The target is a bacterial SCP orthologue domain-containing protein from Actinomycetes.

Target sequence: MRDAVRVLLGALADLAPGRSVEVRVPPYGAIQCVAGPRHTRGTPPNVIETDPRTWIDLATGRSSWADAVNSGRVRASGNRADLTPYLPLAGRTPTAGAAGEA

Starting nanobody, numbered sequentially along the chain: QVQLQESGGGVVGPGGSLRLACAFSGRNSYILSVAWFRQTPGEERDFVAAINLILGDTSYGDFVEGRFTITRDNAKNTVNLQMNFLKPEDTADYYCAAVRLLSRRPLPDYWGQGTQVTVSS

This is the structural model for those sequences.
Amino acid sequence: MRDAVRVLLGALADLAPGRSVEVRVPPYGAIQCVAGPRHTRGTPPNVIETDPRTWIDLATGRSSWADAVNSGRVRASGNRADLTPYLPLAGRTPTAGAAGEA
Amino acid sequence: QVQLQESGGGVVGPGGSLRLACAFSGRNSYILSVAWFRQTPGEERDFVAAINLILGDTSYGDFVEGRFTITRDNAKNTVNLQMNFLKPEDTADYYCAAVRLLSRRPLPDYWGQGTQVTVSS
């Protein structure tokens, strides 16, 4: 669980580098991501918090952002706290017939 | 970068067993999945098996027919292919391959050098 959460958070930070959004997945980690203006001092304007299982499901495409937010599994605060453009992170698992394409 | 090294190939009789290992080194924290493919001379590579390192899901090519099992050994950073009830038609070069987590390509990003499996009486 911990390693999967941290690998996927690192991948998000690499895909969308920046400091405008904070993504928290306690107890295993947090990152900043997404380009844009930094928040003003004293208040983080864009924060996303979720649990490890929900984070893994979002990042691997087993759950949608909209469903996770609507069901309360993700707490998103701020106008830019929307990861829809970046999810899923991991969408390609080898299957039968994948070997020969370039 | 990620390097893949296969081992465990060899010669066995029909009905025999072999255990292939794929050791991966470098930045393996960025690997989504590891797969085995096989190739005979003059033919395309055939999909044998795959394991998703994030979710643990596995898949197999139809010709496997329950004879092979892919597993992950996190302590050794290896993915293993247990091959049982081997037939002469399983004779091939077996390749380990890896797909990166963020790859937008439908193909493996890294390939090993291959290990030969020969099934003969």

Every structure here is computed, and each reported effect rests on a model's assessment of the interface rather than on a measurement.

## R105W

How does the R105W mutant rank against the starting design in predicted binding? Below it. The binder's Arg105, in CDR3, only grazes the target's Arg92, yet with tryptophan there the model cannot place the nanobody reliably. So marginal a contact does not explain the decline. The starting design remains the baseline.

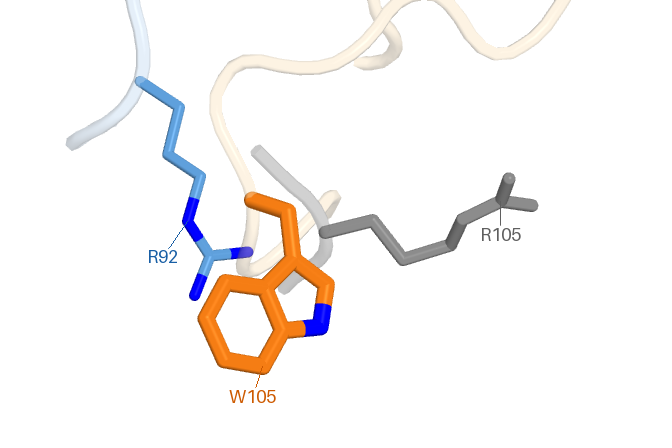
R105W is overlaid on the earlier design's pose near target Arg92, with the old side chain gray, the new one orange and target residues blue. Here and below, any dashes link polar atoms that lie close in one sampled model; the text follows the consensus of the predictions, so the two can differ.

## L101V

Is L101V likely to hurt the interaction? No, it is predicted to help greatly. In CDR3, Leu101 rests against the target's Leu8, Ala11 and Ala90. Valine sits against Ala11, Leu89 and Ala90, and its backbone forms a hydrogen bond with that of target Gly91. The binder's Ile54 also gains contact with target Ala4 and Val7, while its Ala35 eases away from target Pro94. The shorter side chain may let CDR3 settle closer to the target's loop. This mutant becomes the baseline.

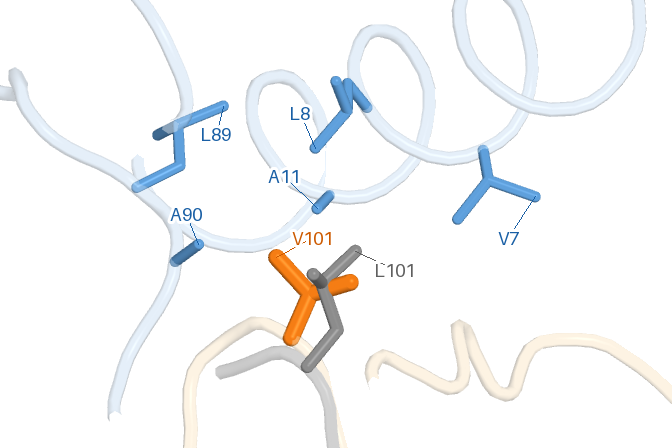
L101V is shown with target Val7, Leu8, Ala11, Leu89 and Ala90.

## V101L and L107Q

Does V101L with L107Q improve on the baseline? No, predicted binding declines sharply. Restoring leucine at 101 removes the backbone bond to target Gly91. Further along CDR3, Leu107 lies against target Glu101, whereas glutamine finds no lasting partner. The binder's Tyr30 and Leu55 also lose contact with target Val7 and Thr60, respectively. The reversion alone could account for much of the decline.

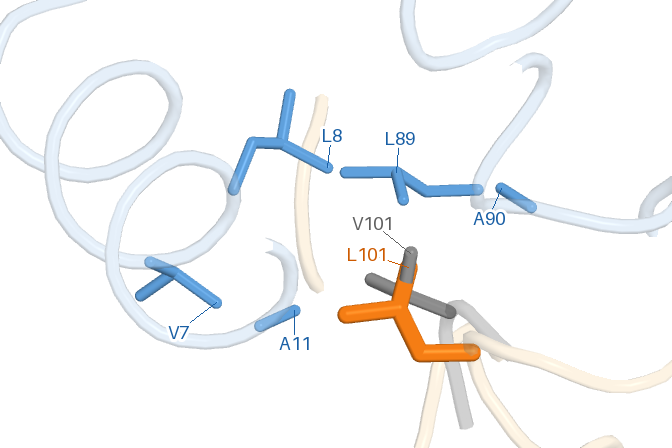
V101L is shown with target Val7, Leu8, Ala11, Leu89 and Ala90.

## R104L and L107R

Could R104L and L107R cost the binder some grip? Yes, the modelled grip loosens considerably. Arg104 in CDR3 hydrogen-bonds to the backbone of target Pro88 and Leu89, which a leucine side chain cannot do. Arginine at 107 only brushes target Ala98 and Glu101, despite its charge complementing the glutamate. The binder's Leu102 gains a backbone bond to target Leu89, but its Val101 loses the one to Gly91.

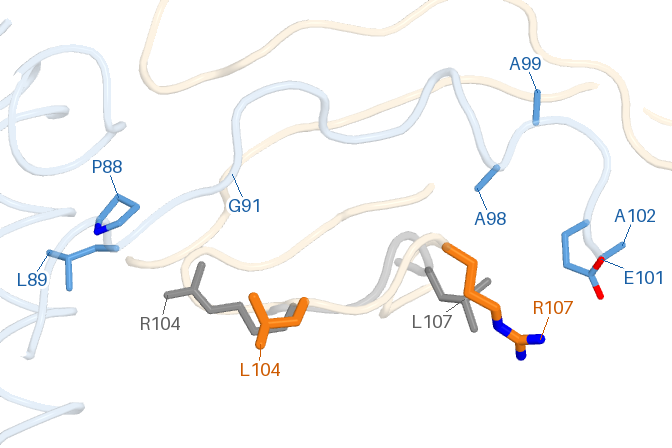
L107R and R104L are shown with target Pro88, Leu89, Gly91, Ala98 and Glu101.

## I54S and L102R

Where does the I54S and L102R mutant stand in predicted binding? Far below the baseline, with no dependable pose. Ile54 in CDR2 covers Ala4, Val7 and Leu8 on a target helix, and Leu102 in CDR3 meets the target's Ala11, Leu15 and Leu89. Both patches are nonpolar, so a small polar serine and a charged arginine are each plausible culprits.

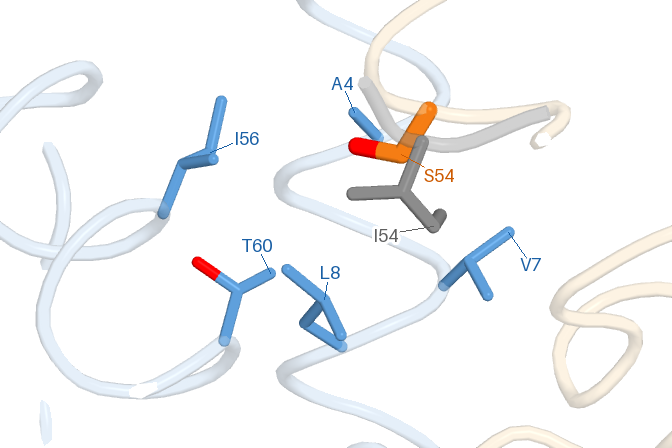
I54S is overlaid on the earlier design's pose beside target Ala4, Val7, Leu8, Ile56 and Thr60.

## L55F and V101D

Are L55F and V101D expected to harm the interaction? Yes, severely, and the model settles on no clear binding mode. Leu55 in CDR2 leans on target Thr60, where phenylalanine would need more room. Aspartate puts a charge where Val101 meets the target's nonpolar Ala11, Leu89 and Ala90. Burying that charge is probably costly, though the two effects cannot be separated.

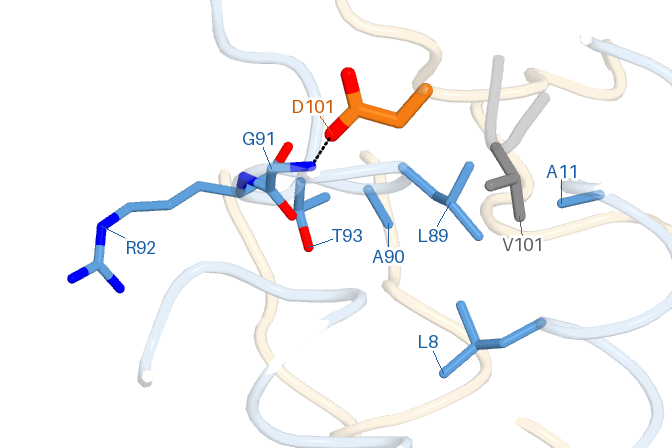
V101D is shown with target Leu8, Ala11, Leu89, Ala90 and Gly91.

## V101L and L107G

Does V101L paired with L107G bind better than the baseline? No, it is predicted to bind much worse. Leu101 again contacts target Leu8, Ala11 and Ala90 without the bond to Gly91, and glycine at 107, lacking a side chain, scarcely reaches target Glu101. The binder's Leu32, Ser33 and Phe47 also lose contacts along the target's loop, suggesting a poorer fit overall.

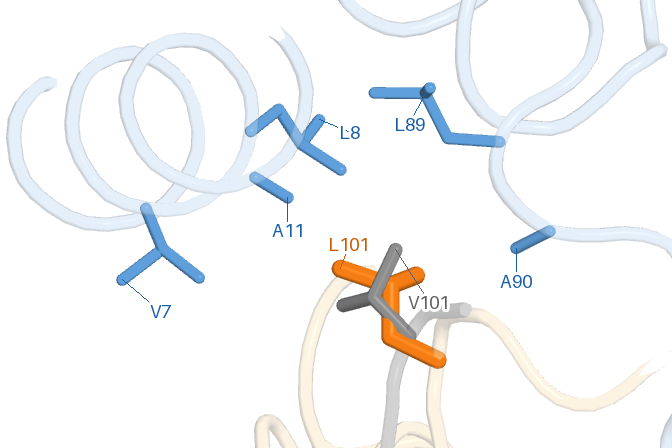
V101L is shown with target Val7, Leu8, Ala11, Leu89 and Ala90.

## I54Q

Might I54Q loosen the binder's hold? Yes, the predicted hold is far weaker, and the pose becomes uncertain. This mutation stands alone, so it shows that position 54 matters in its own right. The target's Ala4, Val7 and Leu8 offer no polar side chains to satisfy glutamine's amide, which likely makes it a poor substitute for isoleucine.

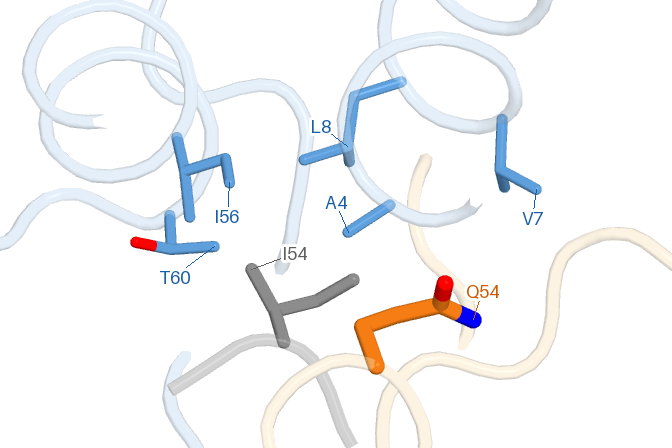
I54Q is shown with target Ala4, Val7, Leu8, Ile56 and Thr60.

## L102V and P106M

How does L102V with P106M rank in computed binding? Far beneath the baseline, without a trustworthy pose. Valine may be too short to span target Ala11, Leu15 and Leu89 as Leu102 does. Pro106 only skims target Arg92, Pro94 and Ala98, but its rigid ring may help shape CDR3. Either loss could be responsible.

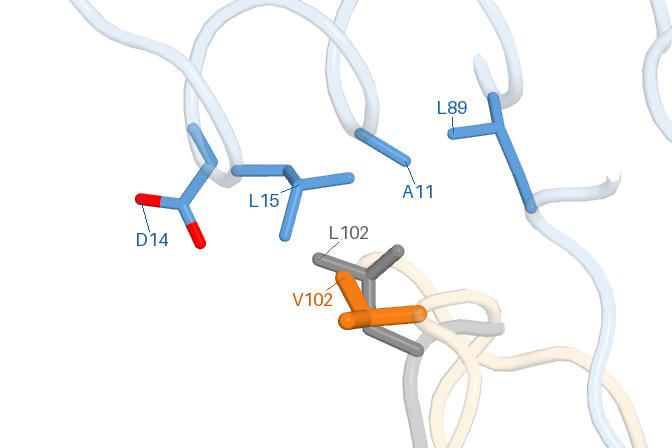
L102V is shown with target Ala11, Asp14, Leu15 and Leu89.

## A35S and I54P

Would A35S and I54P damage the interaction? Yes, the prediction is much worse, and the nanobody's placement is unresolved. Ala35 in CDR1 has only a glancing contact with target Pro94, and serine is a modest change. Proline at 54 seems the likelier cause, since it gives up isoleucine's reach across target Ala4, Val7 and Leu8 and constrains the CDR2 backbone.

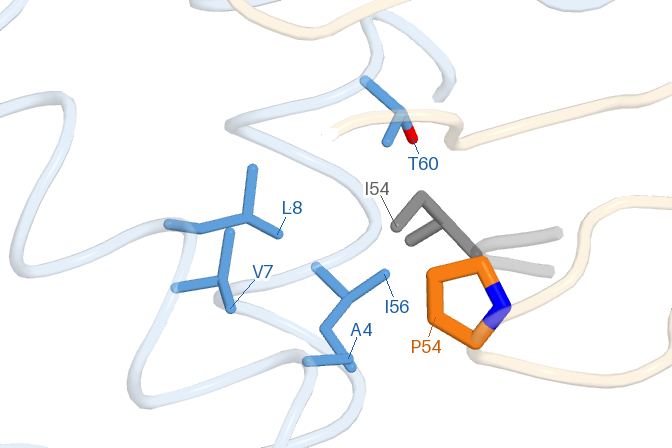
I54P is shown with target Ala4, Val7, Leu8, Ile56 and Thr60.

## N52R and L55N

Is binding improved by N52R and L55N? No, it falls steeply in the model, which yields no convincing complex. In CDR2, Asn52 hydrogen-bonds to target Thr93 and Leu55 rests on target Thr60. Arginine may be too long for the first site, and asparagine too polar for the second.

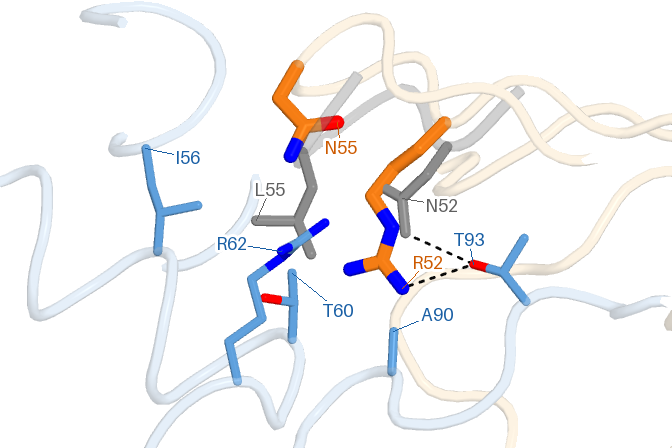
N52R and L55N are shown with target Ile56, Thr60, Arg62, Ala90 and Thr93.

## V101L and R104N

Could V101L and R104N weaken the grip? Yes, the expected grip is far looser, with no reliable pose. The pair alters two CDR3 residues that bond to the target's backbone, Val101 at Gly91 and Arg104 at Pro88 and Leu89. Asparagine can donate hydrogen bonds but probably lacks arginine's reach, and leucine is already the poorer choice at 101.

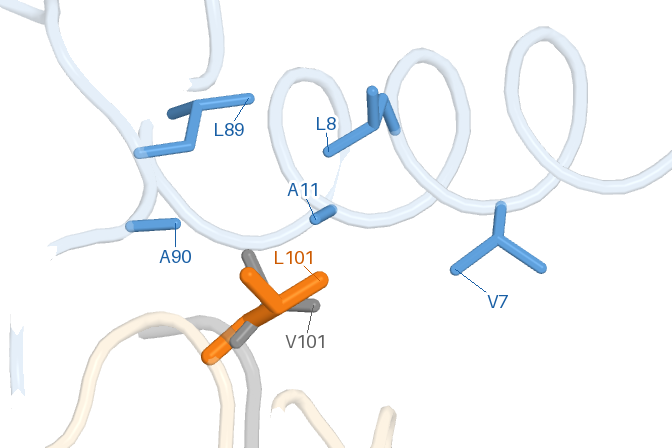
V101L is shown with target Val7, Leu8, Ala11, Leu89 and Ala90.

## L55D and L102M

Where do L55D and L102M leave predicted binding? Far below the baseline, and the model cannot dock the mutant with confidence. Aspartate brings a charge to Leu55's contact with target Thr60. Methionine stays nonpolar but may fit target Ala11, Leu15 and Leu89 less snugly than branched Leu102. Neither can be blamed individually.

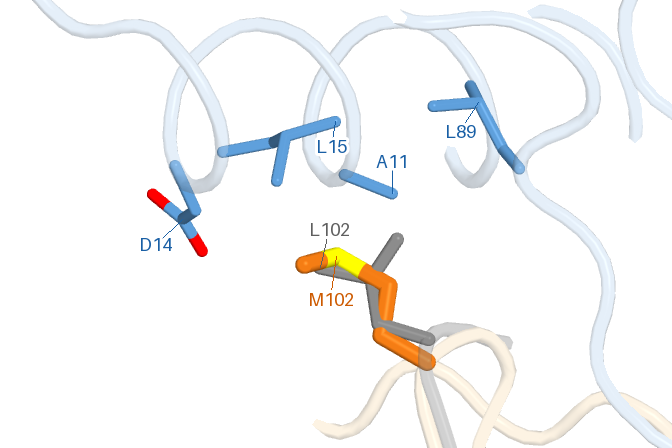
L102M is shown with target Ala11, Asp14, Leu15 and Leu89.

## R104L

Is R104L alone likely to hurt? Yes, by a large predicted margin. Arginine's hydrogen bonds to the backbone of target Pro88 and Leu89 vanish, and leucine makes no persistent contact in their place. Renewed packing of the binder's Ala35 on target Pro94 does not compensate. Those bonds appear to be an important anchor.

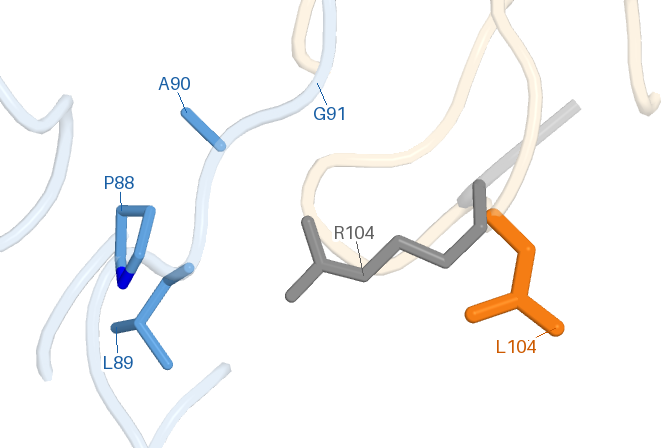
R104L is shown with target Pro88, Leu89, Ala90 and Gly91.

## Y30W and R105I

Does Y30W with R105I bind better than the baseline? Yes, predicted binding improves. In CDR1, tryptophan keeps Tyr30's packing on target Val7, Gly10 and Ala11, and adds hydrogen bonds to Asp14 and the Gly10 backbone. Neither arginine nor isoleucine at 105 engages the target consistently. Elsewhere, the binder's Ser59 bonds to the backbone of target Pro94, and its Pro106 settles against that same residue. The contacts point toward Trp30, although it is not tested alone. Both mutations join the baseline.

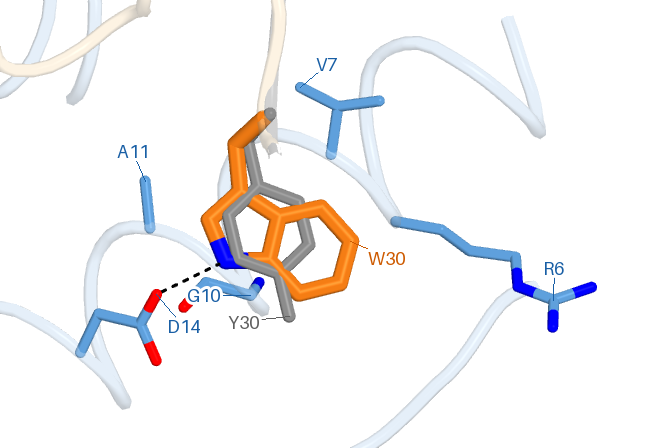
Y30W is shown with target Arg6, Val7, Gly10, Ala11 and Asp14.

## V99T and L107F

Could V99T and L107F cost some grip? No, the modelled grip tightens. In CDR3, threonine has much the shape of Val99 and keeps its contact with target Pro94. Leu107 lies against target Ala102 in this baseline, while phenylalanine meets Ala98. The binder's Ser33 takes over from Asn52 in hydrogen bonding to target Thr93, and its framework Phe37 gains target Thr95 and Ala96 as Phe47 releases Pro94 and Ala96. This rearrangement may seat the target's loop better. Both mutations are carried forward, with the credit undivided.

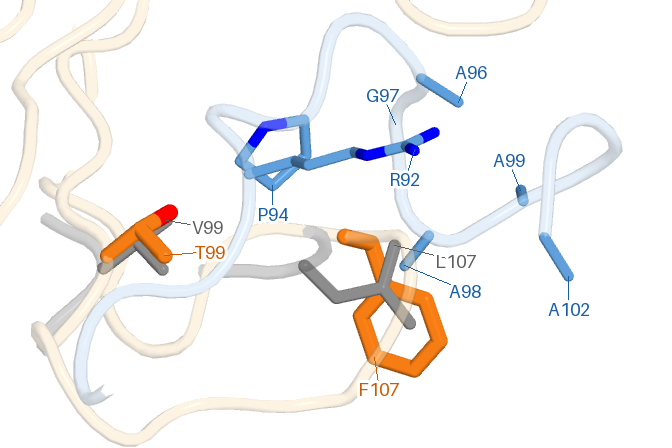
L107F and V99T are shown with target Pro94, Ala96, Gly97, Ala98 and Ala102.

## R104Y and I105V

How does the R104Y and I105V mutant rank in predicted binding? Far below the baseline. Tyrosine gives up Arg104's bonds to target Pro88 and Leu89 and merely grazes Thr93, while valine loses Ile105's faint contact with target Pro94. The nanobody shifts, and its Leu32, Ser33 and Phe37 lose contacts along the target's loop. Given the result for R104L, losing arginine is the likelier cause.

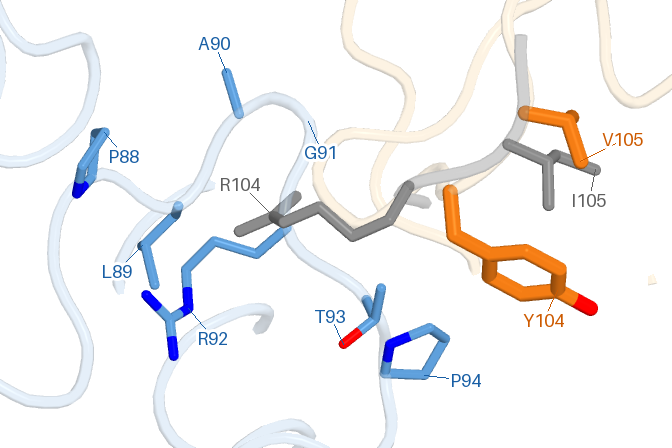
R104Y and I105V are shown with target residues Pro88 through Pro94.

## The resulting design

The best design carries Y30W, V99T, L101V, R105I and L107F. It has a confidently modelled interface and is predicted to bind far better than the starting nanobody.

Final sequence: QVQLQESGGGVVGPGGSLRLACAFSGRNSWILSVAWFRQTPGEERDFVAAINLILGDTSYGDFVEGRFTITRDNAKNTVNLQMNFLKPEDTADYYCAATRVLSRIPFPDYWGQGTQVTVSS

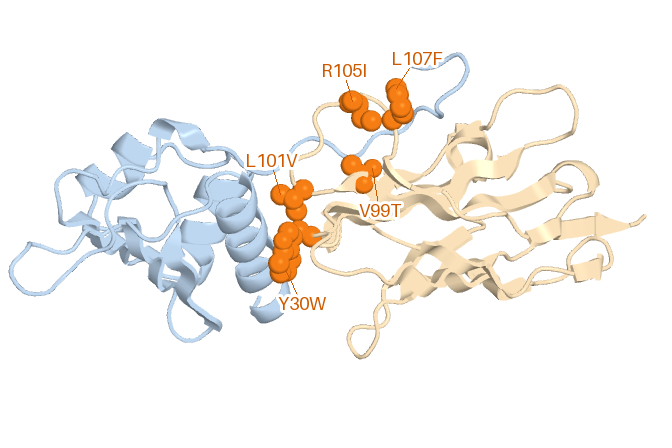
The whole final complex shows the target in pale blue and the binder in pale orange, with side chains that differ from the start as orange spheres.

## What does this target want from a binder?

The predictions favor nonpolar cover for the target's helical face from Ala4 to Leu15, together with hydrogen bonds to its loop from Pro88 to Thr93. The clearest preferences, each backed by a single mutation, are for hydrophobic isoleucine at binder position 54, compact valine at 101, and arginine at 104 to reach the loop's backbone.

Evidence from paired mutations supports leucines at 55 and 102 and tryptophan at 30, which combines packing with hydrogen bonding. It also supports threonine at 99 and phenylalanine at 107, against target Pro94 and Ala98.

The predictions argue against polar or charged side chains on the nonpolar patches, leucine at 101, tryptophan at 105, and replacing Arg104.